Mutating a nanobody against a DUF2794 domain-containing protein

A phenylalanine projecting from a helix marks this site on the DUF2794 domain-containing protein of Inquilinus limosus. Beside the helix runs a strand that carries an arginine, an aspartate and a tyrosine in succession. All structures and outcomes described here are model-based predictions, and none has been tested experimentally.

Target sequence: MSQVLDLSQIRRGRGRVYFNRGELGQLLGLYFDRVAAGEWRDYAIDHSVGIAVFSVFRHSHDRPLYGIAKTVGAQGTEYSVYEGKHRLSRSRVLAEVLELFERKLTLVRD

Starting nanobody: QVQLQESGGGLVQAGGSLRLSCAASGNISSIRFMGWYRQAPGKEREFVAAILREGITAYADSVKGRFTISRDNAKNTVYLQMNSLKPEDTAVYYCASNDTDYWGQGTQVTVSS

The predicted pose of the binder on its target:
């Protein structure tokens, strides 16, 4: 499907993307658990046209360790986890992308 | 850059109540949340409750309905009201924020049966 219109028009039609209460609950729950473990220190939330990002940091002022993105486009809502420019996981279900953090903890043995 | 001071722990019978306080000083504007964690002997430190700058609160499942977190912005102080205490709540309770590098000494809560 080719696009012939201005991408800003598409984004304006959908508006700013926000995490809803349930999504924030999942993200903050993970974040607080990682703070308890000493792995993460800070977070930030950015809402933009077409995308919202929950970023987590080892330190308050530098590059985020990970970004959890919610994108809303013509195909609907999708979630992704990024480390820098690399997409580590994606799914239409937030809990599925967050399994990345659970799976790593589960695989650590002995 | 932010200093946190906990207080209010003690010994209490099961079913009783305590209120913990956490006063913040220093670079207050950098605080995005203030909250409580706890660590029982032989267990890992776990999240208890937090209040975000926006006023949103979060609770661990084990304390929902029994504990209430609140904030006095004029005093830069967060409170944890702990009701219906159980022996399983026995732990050292630590105050934390996003801008704290160190866990302090905490405040001991002991719930006897």

Residues are numbered sequentially along each chain, without an antibody numbering scheme. Every mutation was made in the binder, and each trial was built on and compared with the best design so far, called the template.

In the starting model, binder Phe33, Tyr37, Phe47, Ala50, Leu52 and Trp103 covered the target's helical face, formed by Leu28, Tyr31, Phe32, Val35 and Ala36. Binder Arg32 and Asn98 met the strand at target Asp42, with Arg32 also reaching Tyr43.

Trial 1. Predicted binding by the Phe33→Leu/Asn98→Ser/Asp101→Ser variant trailed far behind that of the template. No reliable pose emerged. In CDR1, Phe33 had rested against target Tyr31 and Phe32; in CDR3, Asn98 had hydrogen-bonded to target Asp42 and Asp101 had grazed Arg41. Smaller side chains may have lacked the reach, but their separate effects were unresolved.

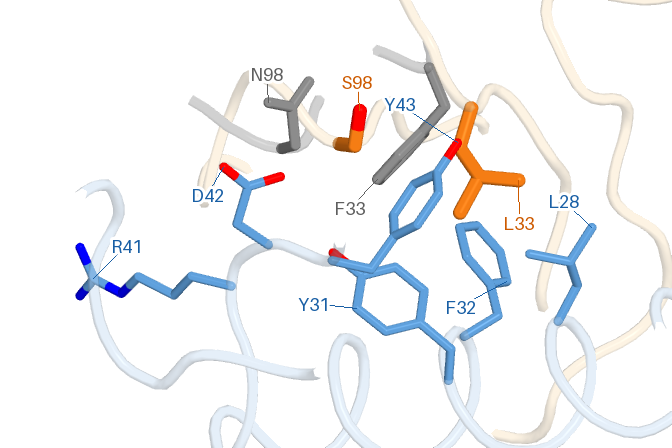
Phe33→Leu and Asn98→Ser near target Tyr31, Phe32 and Asp42, with old side chains gray, new ones orange and target residues blue. These views use one predicted model apiece and draw its polar contacts as dashes; the text goes by what most predictions agree on, which may be fewer bonds.

Trial 2. Bearing Asp99→Pro, the binder was predicted to bind much less strongly. It could not be placed with confidence, although Asp99 had only brushed target Arg41 and Ser60. Proline restricts the backbone and may have disfavored the CDR3 shape needed in this particular template.

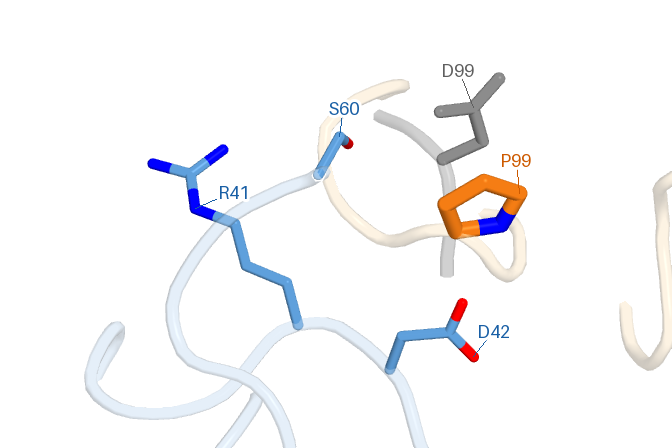
Asp99→Pro beside target Arg41, Asp42 and Ser60.

Trial 3. With Arg32→Ile in place, the binder was computed to underperform the template. Its pose became uncertain. Arg32 had formed a salt bridge with target Asp42, hydrogen-bonded to the Tyr43 backbone and leaned against that tyrosine. Isoleucine's uncharged side chain offers neither polar interaction, which probably explains the decline.

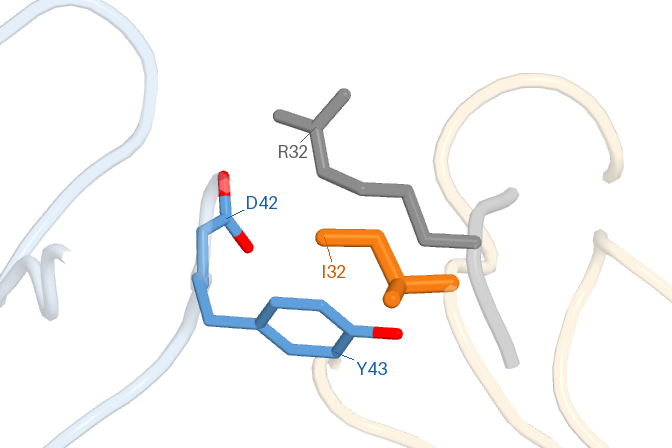
Arg32→Ile facing target Asp42 and Tyr43.

Trial 4. For Asp101→Glu, predicted affinity improved over the template. Aspartate had scarcely reached target Arg41, whereas glutamate lay against it and formed a salt bridge. The extra methylene probably brought the charges within range, and this variant became the template.

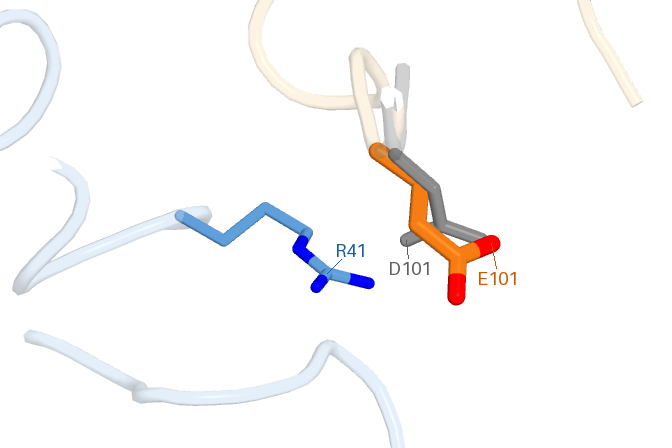
Asp101→Glu beside target Arg41.

Trial 5. Predicted binding by the Arg32→Lys/Phe33→Tyr/Asp99→Pro variant surpassed that of the template. Lys32 preserved arginine's interactions, Tyr33 added target Tyr43 to its aromatic neighbors, and Pro99 settled against target Asp42. Binder Thr100 gained contact with target Val35 and a backbone-to-backbone hydrogen bond with Arg41, while binder Tyr37 lost its bond to the target Phe32 backbone. All three mutations were carried forward, with no single one identifiable as the cause. The proline that had fared badly alone was evidently acceptable in this new setting.

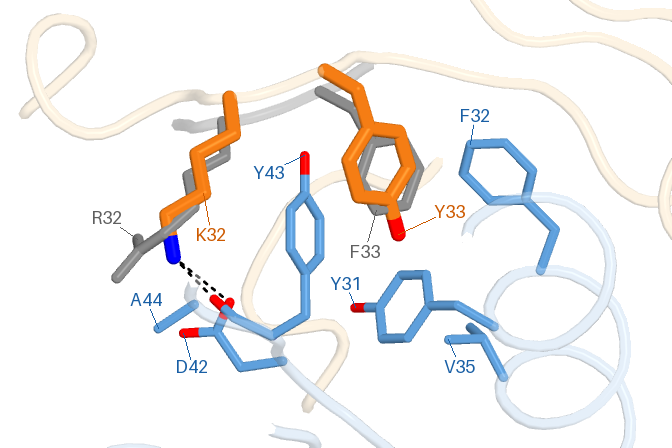
Phe33→Tyr and Arg32→Lys among target Tyr31, Phe32, Asp42 and Tyr43.

Trial 6. Bearing Ala58→Met, the binder was expected to bind more strongly. This CDR2 alanine had hardly reached target Phe32, but methionine stretched across Gly25, Leu28 and Phe32, and binder Ile56 gained contact with target Arg21. A long, flexible nonpolar chain plausibly filled the room that glycine leaves on the helix. Met58 joined the template.

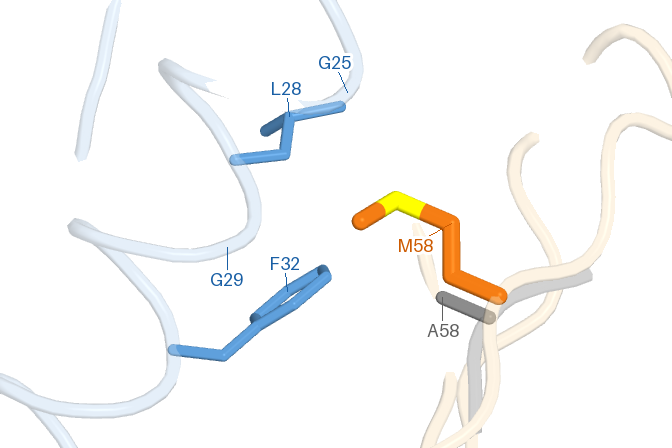
Ala58→Met against target Gly25, Leu28, Gly29 and Phe32.

Trial 7. With Leu52→Thr in place, the binder appeared to match the template in predicted affinity. Leucine's contact with target Leu28 dwindled to a light touch, suggesting that this CDR2 contact contributed little. The template kept Leu52.

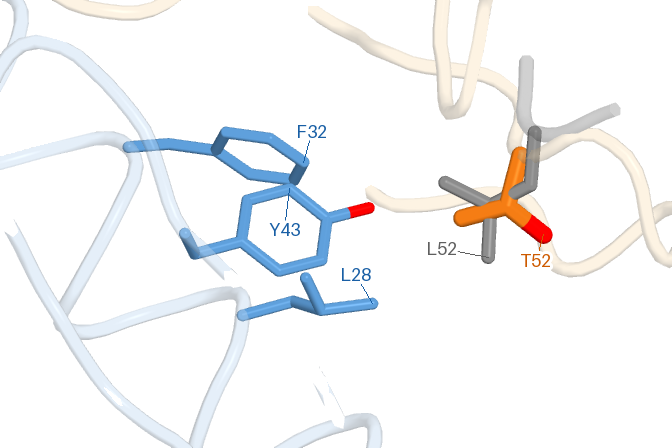
Leu52→Thr near target Leu28, Phe32 and Tyr43.

Trial 8. For Thr100→Tyr, computed affinity declined from that of the template. Tyrosine lay against target Val35 and Arg41, but the backbone hydrogen bond to Arg41 disappeared, as did the contact between binder Ile56 and target Arg21. The ring may have been too bulky for CDR3 to sit well against the strand.

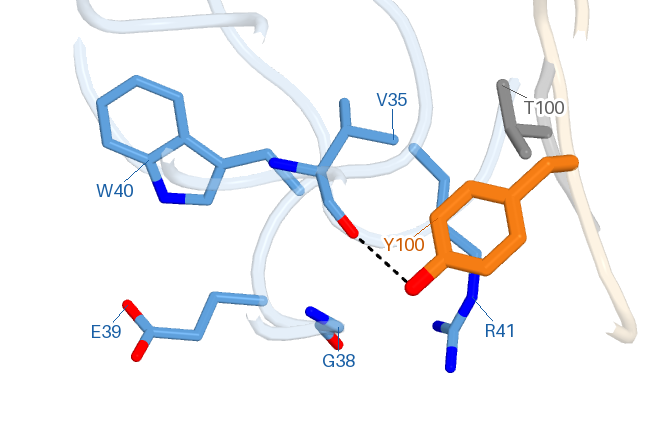
Thr100→Tyr beside target Val35, Trp40 and Arg41.

Trial 9. Predicted binding by the Met58→Leu/Thr100→Tyr/Glu101→Asp variant fell far short of the template's. Leu58 touched the same target residues as methionine. Asp101 contacted target Arg41, which Glu101 only grazed in this template, and binder Asn98 regained its hydrogen bond to target Asp42. Tyr100, however, left target Val35 and Arg41 and merely skimmed His61. That displacement may have mattered, although the other mutations could have shared the cost.

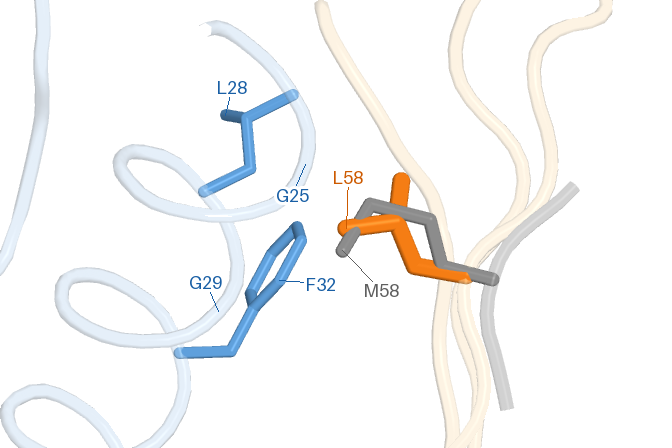
Met58→Leu beside target Gly25, Leu28 and Phe32.

Trial 10. Bearing Leu52→Tyr/Asn98→Tyr/Pro99→His, the binder was predicted to bind far less strongly. Tyr52 spread from target Leu28 to Tyr31, Phe32 and Tyr43, but Tyr98 made only faint contacts and His99 lost proline's hold on target Asp42 and Ser60. The pose shifted, separating binder Tyr33 from target Tyr31 and binder Tyr37 from target Val35 and Ala36. Together, the larger rings seemed to unseat the binder.

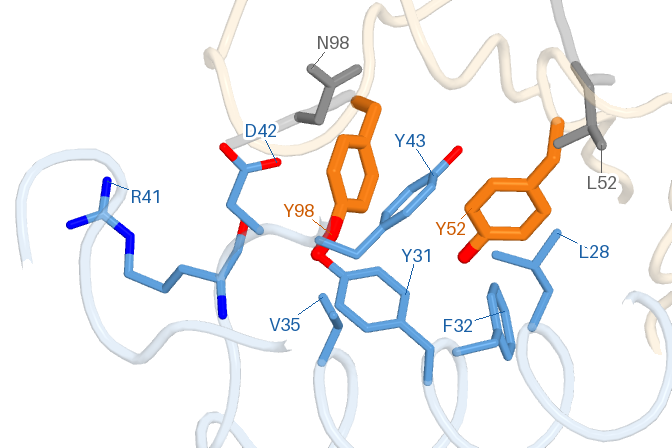
Leu52→Tyr and Asn98→Tyr near target Leu28, Phe32, Arg41 and Asp42.

Trial 11. With Ala50→Ser/Leu52→Ile/Asn98→Arg in place, the binder was modelled as greatly underperforming the template. No dependable pose was found. Ala50 had contacted target Phe32, Leu52 had met Leu28, and Asn98 had just reached Asp42. A hydroxyl beside the phenyl ring or a new positive charge near target Arg41 might have been unfavorable, but neither was tested alone.

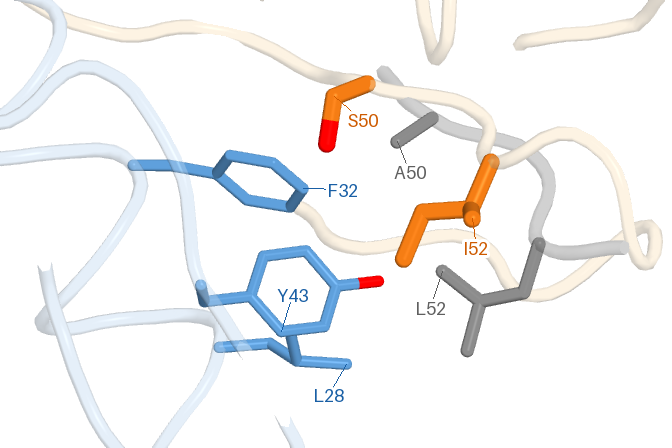
Leu52→Ile and Ala50→Ser near target Leu28 and Phe32.

Trial 12. For Tyr33→Arg/Ala50→Gly/Leu52→Met, predicted affinity dropped sharply from that of the template. Arg33 bonded to target Asp42 and Tyr43 but abandoned Tyr31 and Phe32, while binder Lys32 lost its hold on target Tyr43. Gly50 gave up alanine's contact with target Phe32, although Met52 now reached that ring. The new interactions apparently did not make up for those lost.

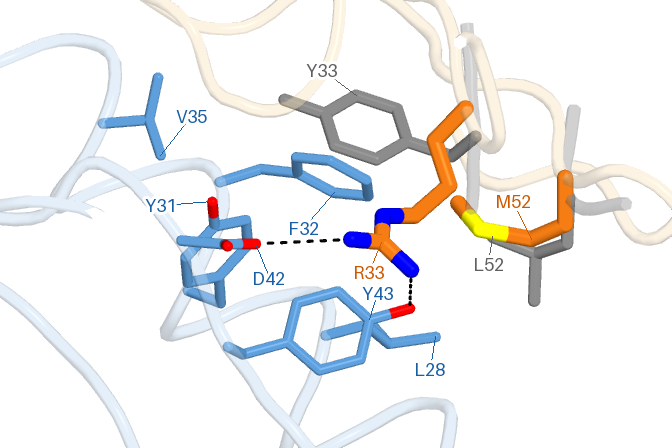
Tyr33→Arg and Leu52→Met among target Leu28, Tyr31, Phe32, Asp42 and Tyr43.

Trial 13. Predicted binding by the Thr57→Ile variant resembled that of the template. Neither side chain at this CDR2 position made a lasting target contact, and binder Ile56 slipped from target Arg21 without apparent cost. Thr57 was retained.

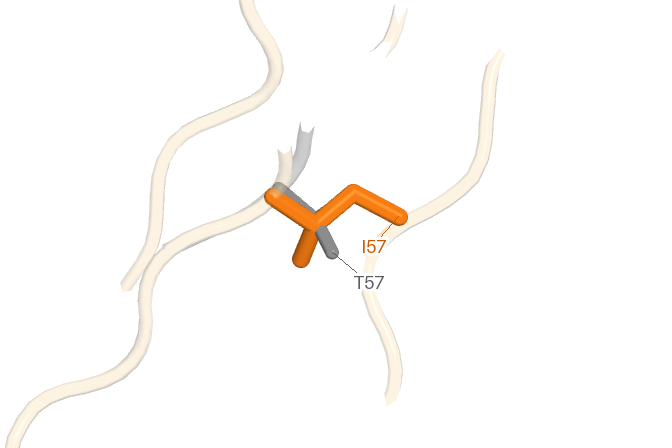
Thr57→Ile, with no target residue close enough to be drawn.

Trial 14. Bearing Lys32→Arg/Tyr33→Asp/Asn98→Met, the binder was expected to bind less strongly. Arg32 kept the salt bridge to target Asp42 but not the bond to the Tyr43 backbone, and Asp33 scarcely touched the target's aromatic rings. Met98 reached target Val35 and Arg41, while binder Thr100 lost both. New contacts elsewhere, including a hydrogen bond from binder Arg45 to the target Ala36 backbone, evidently did not compensate.

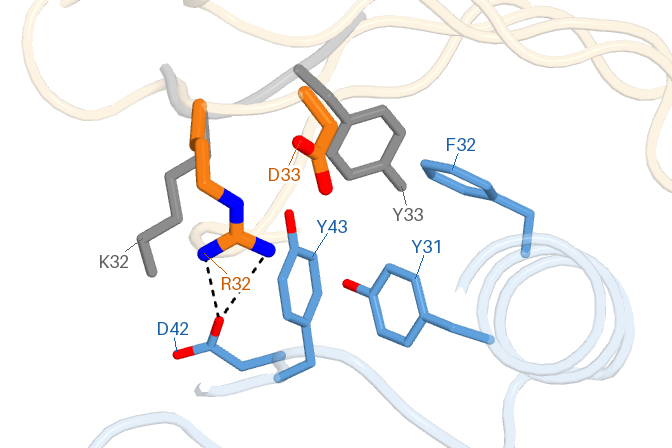
Lys32→Arg and Tyr33→Asp near target Tyr31, Phe32, Asp42 and Tyr43, with the old binder superimposed on the new pose.

Trial 15. With Thr100→Phe in place, the binder was predicted to lag far behind the template. Phenylalanine kept the Val35 contact and the Arg41 backbone bond on the target, and added packing with Tyr31 and Arg41. These contacts did not explain the drop. Like tyrosine, it may have been too large here, whether or not the backbone bond survived.

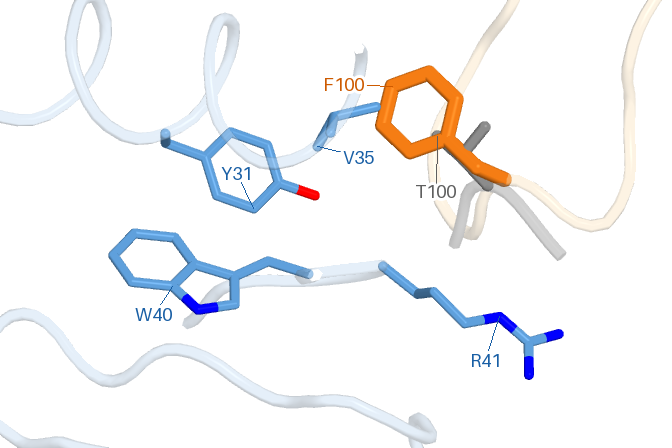
Thr100→Phe among target Tyr31, Val35 and Arg41.

Trial 16. For Tyr33→Arg alone, computed affinity declined steeply from that of the template. Arginine left target Tyr31 and Phe32 and formed a salt bridge with Asp42, while binder Lys32 lost its interactions with both Asp42 and Tyr43. The second positive charge seemed to displace the first, at the expense of aromatic packing.

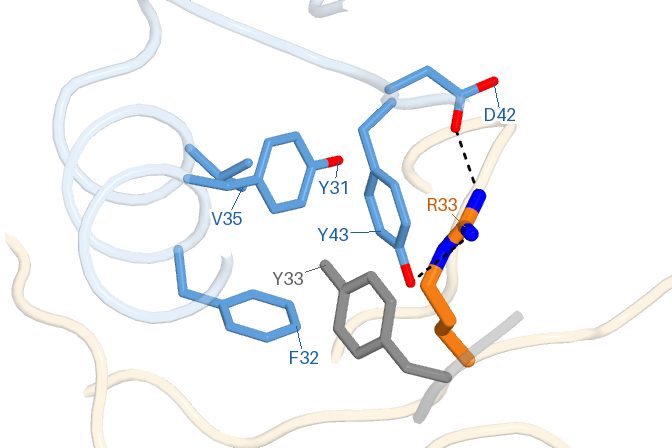
Tyr33→Arg near target Tyr31, Phe32, Asp42 and Tyr43.

Trial 17. Predicted binding by the Tyr33→Phe variant trailed the template's by a wide margin. Phenylalanine still touched target Tyr31, Phe32 and Tyr43, and binder Tyr37 even recovered its hydrogen bond to the target Phe32 backbone. This reversion isolated the tyrosine hydroxyl as important in this template, though the contacts did not reveal why.

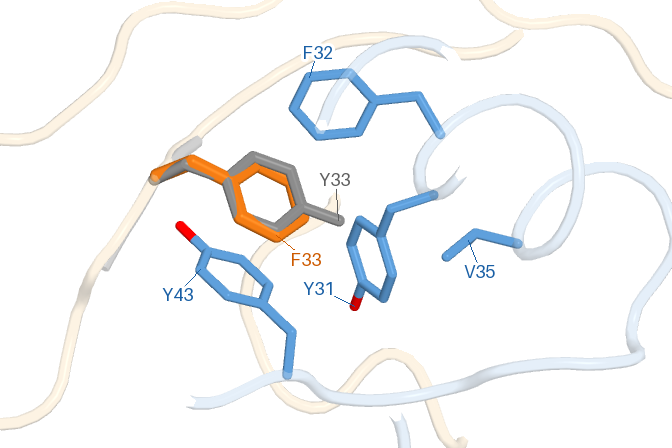
Tyr33→Phe among target Tyr31, Phe32 and Tyr43.

Trial 18. Bearing Ile56→Thr, the binder was predicted to bind with about the same strength. The shorter, more polar side chain no longer held target Arg21, again suggesting that this contact was dispensable. The template kept Ile56.

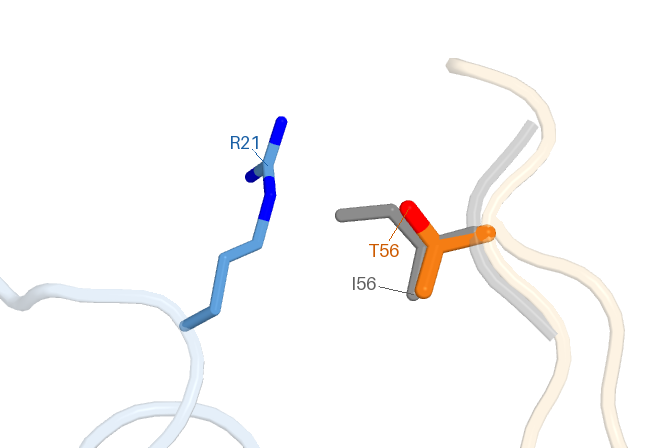
Ile56→Thr near target Arg21.

The best design was that of trial 6, carrying Arg32→Lys/Phe33→Tyr/Ala58→Met/Asp99→Pro/Asp101→Glu. It was predicted to bind far better than the starting nanobody, and its interface was modelled with confidence.

Final nanobody: QVQLQESGGGLVQAGGSLRLSCAASGNISSIKYMGWYRQAPGKEREFVAAILREGITMYADSVKGRFTISRDNAKNTVYLQMNSLKPEDTAVYYCASNPTEYWGQGTQVTVSS

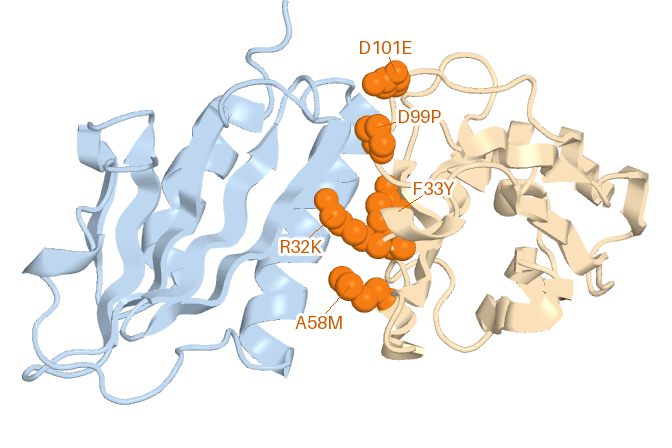
The whole final complex, with the target pale blue, the binder pale orange and side chains that differ from the start shown as orange spheres.

Along the target helix, the predictions favored close nonpolar and aromatic coverage. Target Phe32 was surrounded by binder Tyr33, Phe47, Ala50 and Met58, while binder Tyr37 and Trp103 covered target Val35. Position 33 called specifically for tyrosine, and position 58 for a long nonpolar side chain. Binder positions 52, 56 and 57 tolerated the single changes tried.

Along the strand, the predictions favored a positive side chain at binder position 32 to engage target Asp42 and the Tyr43 backbone. They also favored a compact Thr100, whose backbone paired with target Arg41, and accepted Pro99 only alongside other changes. Glutamate was preferred to aspartate at position 101, although its salt bridge did not persist in the final model. They disfavored a charge at position 33, an aromatic ring at position 100 and several bulky additions at once, even when these created new contacts.